Designing a nanobody against a Holliday junction resolvase

The target is a Holliday junction resolvase: MANPNKRKGTSWETDVRNYLRGKGCDVEALRQLGSLDEGDMVVRSVDGVRFVIEAKNTKRLEIPRYLNEATTECALYASNRGLENSDVFPIAVVKARGKGVEEGWVVFRLEDFAELLNRK

The starting nanobody, numbered sequentially along the chain: QVQLQESGGGLVQAGGSLRLSCAASGTTDSIYNEGWYRQAPGKERELVAGIFDDGYTKYADSVKSRFTISRDNAKNTVYLQMNSLKPEDTAVYYCAALDLSTRWLLYWGQGTQVTVSS

Predicted complex (target, then binder):
């Protein structure tokens, strides 16, 4: 039986990755020793759009900083692969305090969301 | 276009100090974050220090307490003060800047060599 209190050794990053994979999403982990910090994972949509995820689980919600980090990491990710900014989007995935992983928040800068909505 | 020019590299003895400068020119109004990265021969490029638009700073564990990043907005220049230098700090140091004028665009400088002798 699963331990209902807490999963030992499980980070928010791991919970997000496992949840998305369990939903059938194409997820690639990005951690590398000694590499540029390119975010925690990449999720690809079926039409090839890449979302570079910064997973955040902190006591205080600091949305602007999370998005600043996510955007920098996304830019590094894209730069290292020669990708256009129209095909790669930074998001923060933030733990909702006291809720399961499915209740987590996906946060965009509004400009990135608008670009996504207008993407062909 | 943004152009980044590093300066201040050179040869220094272990325990010494250097101050790197990264001057930005061109259409710099939308530069958001700047950072210093380094690459030793045969190794991947790694983050050294970053500075965000709100003044938040971030450091690699290997350089914490020894290096300090700062920004002079009037001069469009970011500095890296490197103290207590070790031979392991020997690398080409690159400045990078994130430009948000088209959501995000990343610029790199050409690099400046830092060599720390024992």
């Amino acid at each position: 039986m699963a331990n209902p209190n807490k999963r030992k050794g499980t980070s928010w990053e791991t919970d997000v990755r496992n949840y998305l994979r369990g939903k059938g999403c194409d997820v690639e982990a990005l951690r590398q020793l000694g590499s540029l910090d390119e975010g925690d994972m990449v999720v690809r949509s079926v039409d090839g759009v890449r979302f570079v995820i910064e997973a955040k689980n902190t006591k205080r919600l600091e949305i602007p900083r999370y998005l600043n980090e996510a955007t920098t990491e996304c830019a590094l990710y894209a730069s290292n692969r020669g990708l256009e900014n129209s095909d790669v989007f930074p998001i923060a995935v933030v733990k909702a305090r006291g809720k399961g992983v499915e209740e987590g928040w996906v946060v965009f800068r509004l400009e990135d969301f608008a670009e996504l909505l207008n993407r062909k | 276009q943004v152009q980044l020019q590093e300066s201040g590299g050179g040869l220094v003895q272990a325990g010494g100090s250097l101050r790197l400068s990264c001057a930005a020119s061109g259409t710099t109004d939308s530069i958001y974050n700047e950072g210093w990265y380094r690459q030793a021969p045969g190794k991947e490029r790694e983050l050294v220090a970053g500075i965000f638009d709100d003044g938040y700073t971030k450091y690699a564990d290997s350089v914490k307490s020894r290096f300090t990043i700062s920004r002079d907005n009037a001069k469009n220049t970011v500095y890296l003060q490197m103290n207590s230098l070790k031979p392991e700090d020997t690398a080409v140091y690159y400045c990078a800047a994130l430009d948000l004028s088209t959501r995000w665009l990343l610029y790199w400088g050409q690099g400046t060599q830092v060599t720390v002798s024992s």

Nothing here was tested at the bench, and all structures and binding effects are computed predictions.

1. The first mutant is L100E/R103H, both in CDR3. L100 only grazes the target. R103 hydrogen-bonds to the target's N85 and V88 backbone, lies against F89, E111 and E115, and forms a salt bridge with D112. Predicted binding is essentially unchanged, so the starting design remains the parent. E100 stays peripheral, while H103 hydrogen-bonds to target E111 and D112, which may compensate for arginine's lost bonds.

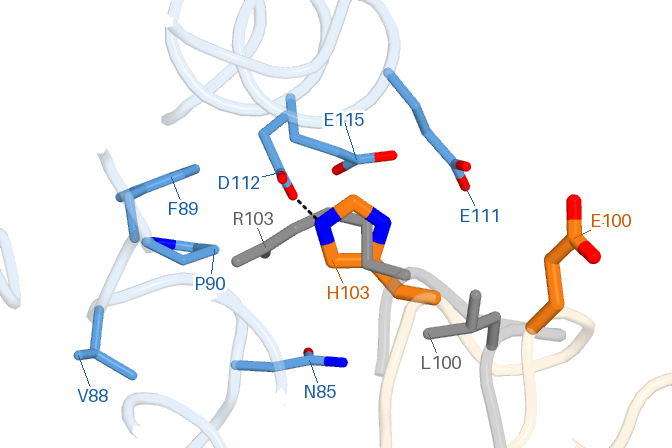
R103H and L100E near target N85, V88, E111 and D112, with old side chains gray, new ones orange and target residues blue. Here and below, any dashes link polar atoms that lie close in one sampled model; the text goes by what most predictions agree on, which may be fewer bonds.

2. Next is F52Y/W104Y. F52, in CDR2, rests on target N68. W104, in CDR3, sits among target T71, C74, A75, A78, N85, V88 and P90. The mutant outperforms the parent in silico and replaces it. Y52 keeps the N68 contact, and Y104 fills much the same pocket while adding a hydrogen bond to the V88 backbone. Binder D54 also gains a salt bridge with target R65. Tyrosine plausibly suits a pocket with both nonpolar walls and an available backbone group, though either swap could be responsible.

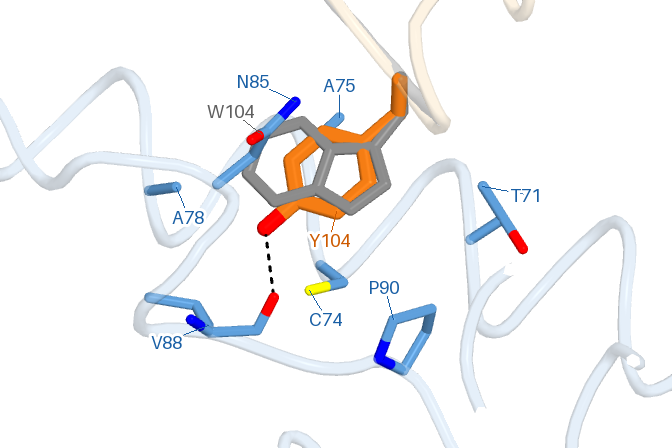
W104Y among target T71, C74, A75, N85, V88 and P90.

3. Y32F/Y104A changes the CDR1 tyrosine that touches and hydrogen-bonds to target N68, along with the pocket tyrosine. Predicted binding is sharply reduced. F32 still touches N68 but has no hydroxyl to bond with, and A104 hardly reaches the pocket walls. Emptying the pocket is probably the larger cost.

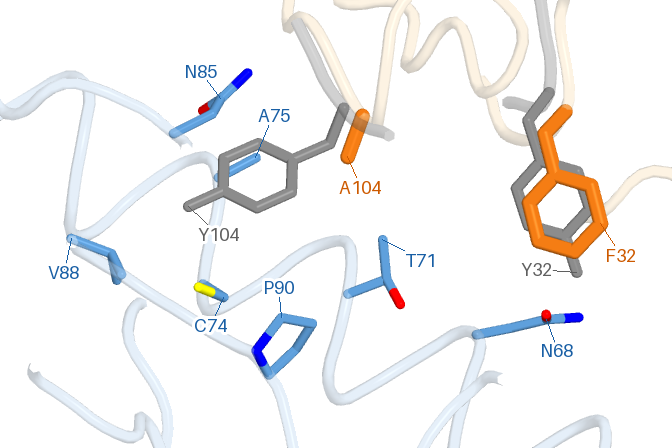
Y104A and Y32F with target N68, T71, A75, N85 and V88.

4. In Y56Q/R103T, the CDR2 ring lying against target R65 is replaced, as is the arginine paired with target D112. The calculation strongly disfavors this mutant. Both new side chains make only glancing contact, and binder D54 loses its salt bridge to R65. Threonine is short and neutral, so it likely cannot stand in for arginine at the acidic patch.

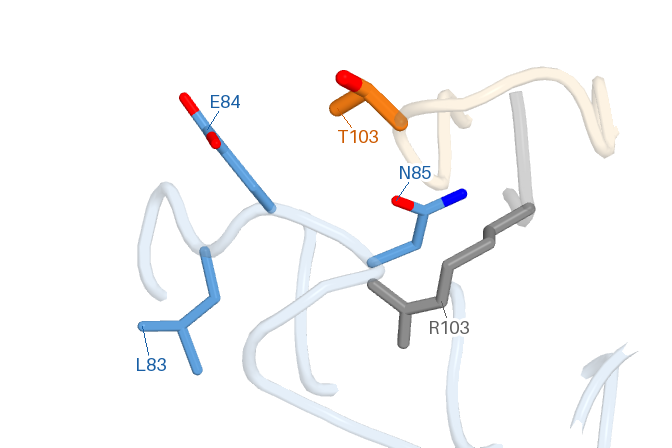
R103T near target L83, E84 and N85, with the old binder overlaid on the new pose.

5. R103T/Y104W changes the same arginine and returns the pocket tyrosine, bonded to target V88, to tryptophan. It underperforms the parent in silico. T103 now hydrogen-bonds to target N85 and R109 but has no salt bridge, and W104 fills the pocket without the V88 bond. Tryptophan served in the starting design, so I suspect the lost charge matters more.

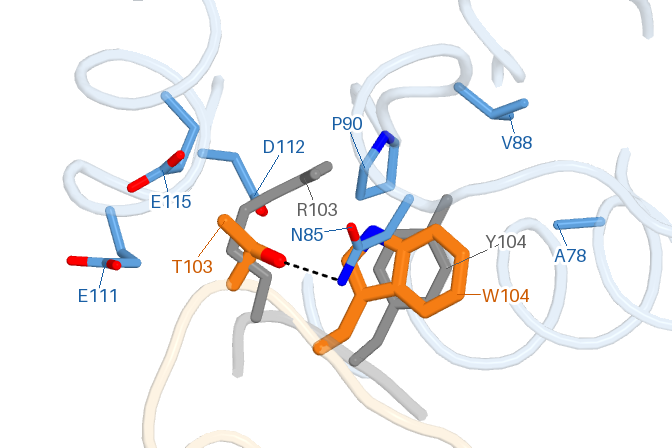
Y104W and R103T with target N85, V88, P90, E111 and D112.

6. Y104F/L106D removes the pocket tyrosine's hydroxyl and replaces a CDR3 leucine that covers target A75 and L76. Predicted binding is reduced. The pose shifts, F104 ends up against target A78, E84 and N85, and D106 has no lasting contact. Binder E44 also comes close to the like-charged target E38. Aspartate is a poor match for a nonpolar patch, and the missing hydroxyl may loosen the ring's hold.

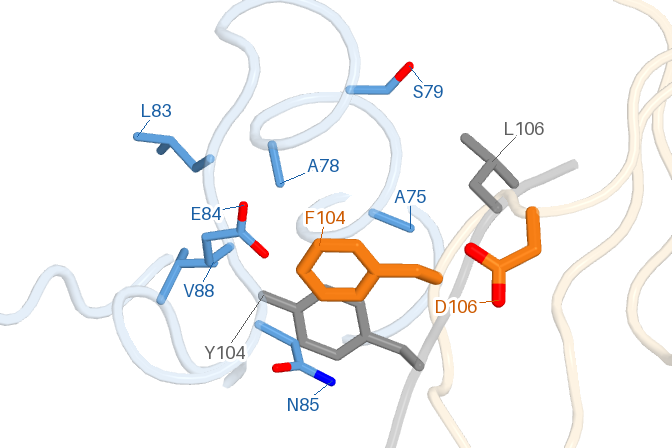
Y104F and L106D near target A75, A78, E84 and N85.

7. Y32F/R103S alters the tyrosine bonded to target N68 and the arginine bridging to target D112. This one underperforms badly in silico. F32 touches N68 without bonding, and S103 offers only a backbone hydrogen bond to target N85. Binder Y104 trades its N85 and V88 bonds for one to D112, suggesting that the residue at 103 helps position its neighbor.

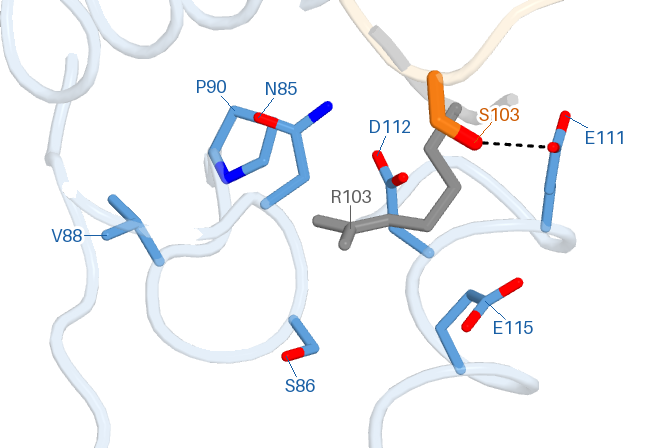
R103S near target N85, V88, E111, D112 and E115.

8. Y56R/L106P swaps the ring on target R65 and the leucine on target A75 and L76. It is heavily disfavored by the calculation. The complex cannot be placed reliably, so there are no new contacts to interpret. Arginine might repel R65 and proline might distort the end of CDR3, but both are guesses from chemistry.

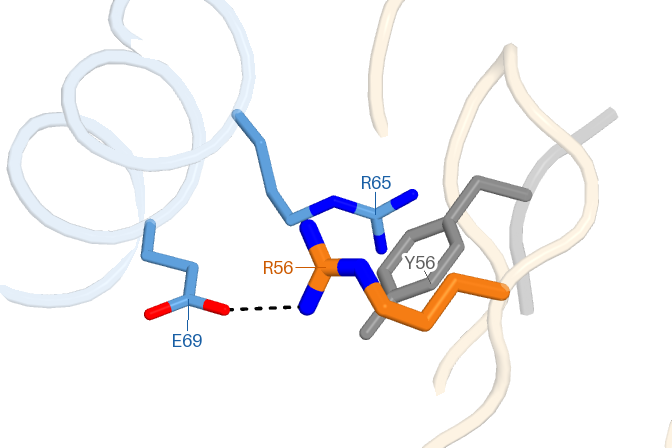
Y56R with target R65 and E69.

9. Y32I/L98V replaces the tyrosine on target N68 and a CDR3 leucine touching target T71 and T72. Predicted binding is improved, and this becomes the parent. I32 gives up the hydrogen bond but contacts both N68 and T71, while V98 settles against T72 and A75. Binder K58 gains a salt bridge to target E69. The two branched side chains seem to share this helix face well, with I32 covering the threonine that position 98 leaves.

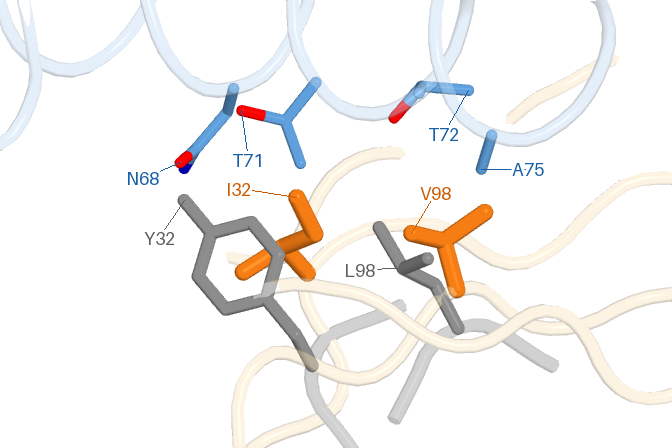
L98V and Y32I against target N68, T71, T72 and A75.

10. In S30L/T102N, the CDR1 serine has no persistent target contact, and the CDR3 threonine bonds to target N85 through its backbone. The calculation favors the mutant, making it the new parent. L30 also stays off the target, and N102 keeps the same backbone bond. The contacts don't explain the gain.

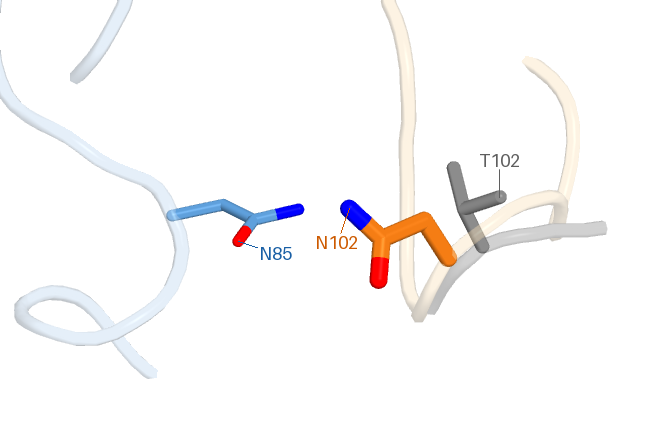
T102N beside target N85.

11. I32Q/L106F changes the isoleucine on target N68 and T71 and the leucine on target A75 and L76. Predicted binding drops steeply. F106 keeps leucine's contacts and adds target S79, but Q32 disengages, and binder K58 loses its bridge to target E69. Losing the nonpolar contact at 32 is a likely cause, though the bulkier ring may contribute.

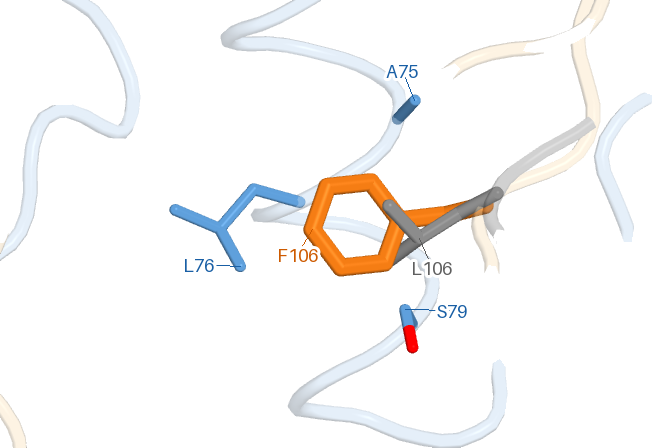
L106F against target A75, L76 and S79.

12. K58R/Y104T replaces the CDR2 lysine that forms salt bridges with target D37, E69 and E73, plus the pocket tyrosine. The mutant falls far behind the parent in silico. R58 retains only the D37 bridge. T104 lies by target A78, E84 and N85, away from the deeper pocket, and binder R103 loses contact with target E111 and E115. Its new hydrogen bonds apparently cannot make up for the missing ring.

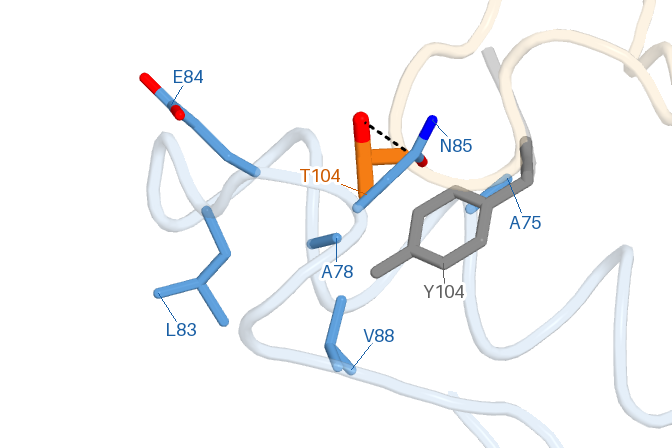
Y104T near target A78, E84 and N85, with the old binder superimposed on the new pose.

13. I32R/D54E changes the isoleucine on target N68 and T71 and the CDR2 aspartate paired with target R65. The calculation disfavors it. Neither new residue holds a contact, and binder D53 loses its hydrogen bond to N68. Glutamate preserves the charge, so the broken bridge may reflect its extra length or a disturbance from R32.

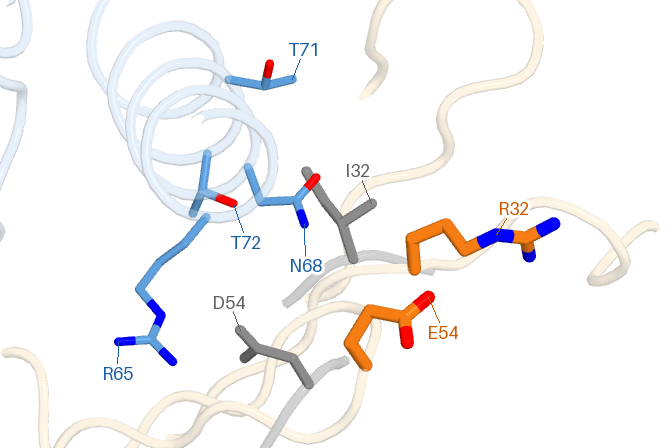
I32R and D54E near target R65, N68, T71 and T72.

14. D53S/V98L alters the CDR2 aspartate bonded to target N68 and the valine on target T72 and A75. Predicted binding is reduced. S53 only brushes N68, and L98 returns to target T71 and T72 while binder I32 loses T71. That fits the idea that 32 and 98 share space, although the lost hydrogen bond could equally be the cause.

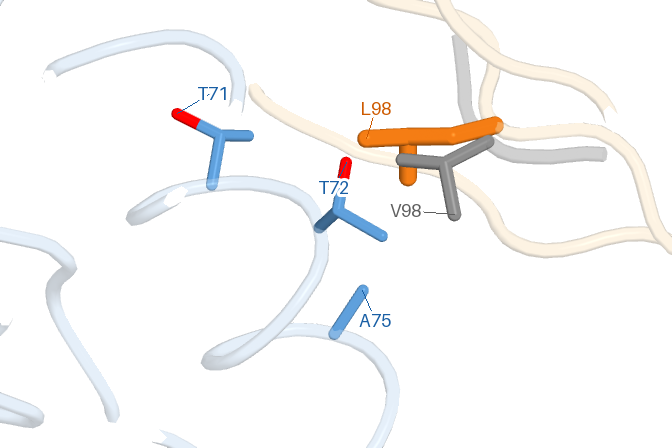
V98L with target T71, T72 and A75.

15. I32T/Y56I changes the residues resting on target N68 and T71 and on target R65, respectively. The mutant is strongly disfavored by the calculation. T32 loses touch with the target, I56 scarcely meets R65, and binder Y52 comes away from target N68 and T72. Branching alone seems insufficient at 32, and isoleucine lacks the flat face that tyrosine can offer an arginine.

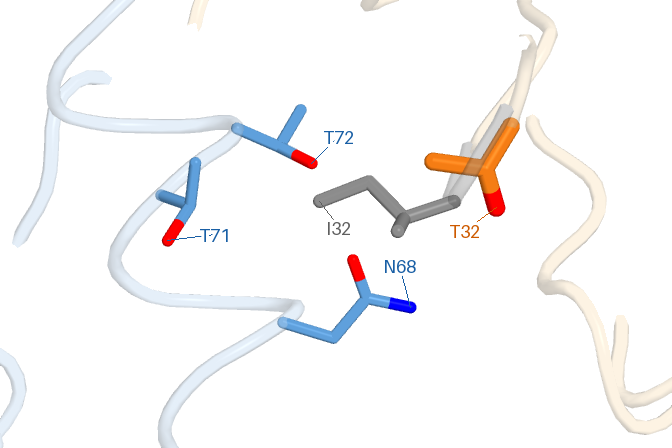
I32T near target N68, T71 and T72.

16. I32Q/L100Y replaces the isoleucine on target N68 and T71 and the leucine that now touches target R109. It underperforms in silico. Q32 makes only faint contact, while Y100 hydrogen-bonds to N68 and lies against T71 and R109. The setback is smaller than with I32Q/L106F, perhaps because Y100 covers some of the vacated surface.

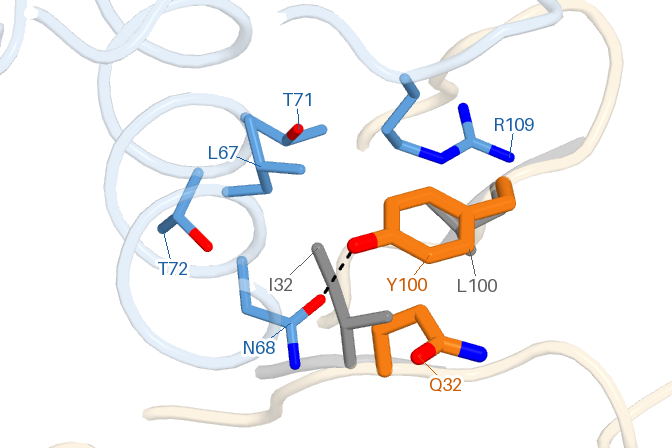
L100Y and I32Q with target N68, T71 and R109.

17. I32F/N102S swaps that isoleucine again, along with the asparagine whose backbone bonds to target N85. Predicted binding is lower than the parent's. F32 finds no stable contact, and S102 loses the N85 bond and just skims target E111. The ring may fit poorly in this parent, but the loop change at 102 could also account for the result.

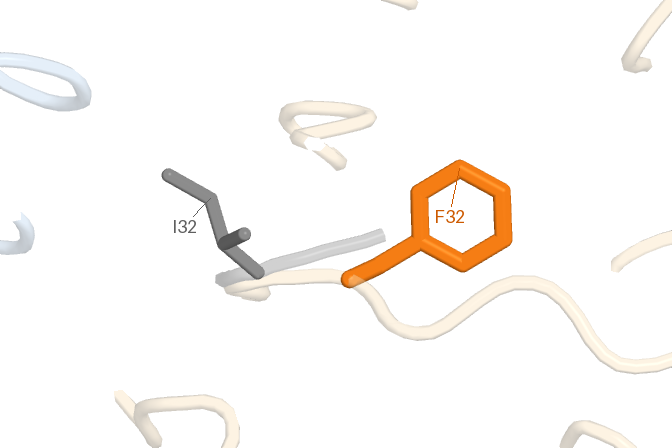
I32F, with the old binder overlaid on the new pose and no target residue near enough to draw.

The best design is mutant 10, which carries S30L/Y32I/F52Y/L98V/T102N/W104Y. Its predicted binding is much better than that of the starting nanobody, and its interface is modelled with confidence.

Its sequence is: QVQLQESGGGLVQAGGSLRLSCAASGTTDLIINEGWYRQAPGKERELVAGIYDDGYTKYADSVKSRFTISRDNAKNTVYLQMNSLKPEDTAVYYCAAVDLSNRYLLYWGQGTQVTVSS

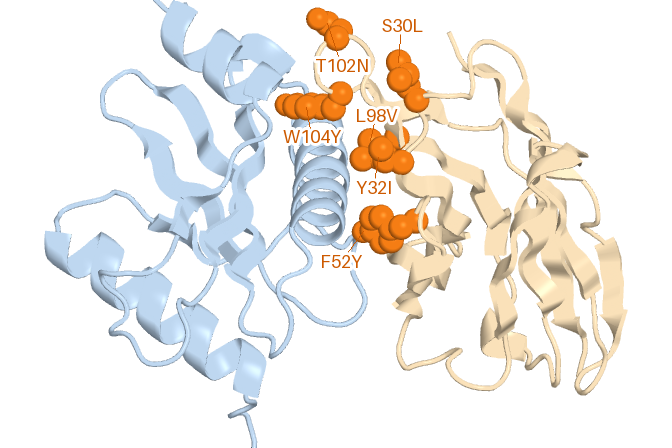
The final complex, with the target pale blue, the binder pale orange and side chains that differ from the start as orange spheres.

So what does this target want? Every swap was made in a pair, so preferences at single positions are inferences. The predictions favor an aromatic anchor at binder 104, preferably tyrosine, filling the pocket at target T71, C74, A75 and P90 and bonding to the V88 backbone. Beside it they favor R103 facing the acidic target E111, D112 and E115, with histidine a possible substitute. The backbone at binder 102 and 104 holds target N85.

Along the target helix from N68 to L76, the calculations favor modest nonpolar side chains at binder I32, V98 and L106, with framework Y37 and W108 also covering L76. In CDR2, the favored design has Y52 and D53 at target N68, D54 and Y56 at target R65, and K58 among target D37, E69 and E73. It also includes L30 and N102, for reasons the contacts do not reveal.

The predictions argue against small side chains at binder 103 or 104, replacing I32 with polar residues or phenylalanine, giving up the ring at 56, and aspartate, proline or possibly phenylalanine at 106. Even the charge-preserving D54E and K58R appear only in disfavored mutants, so matching the charge may not be enough without the right reach and shape.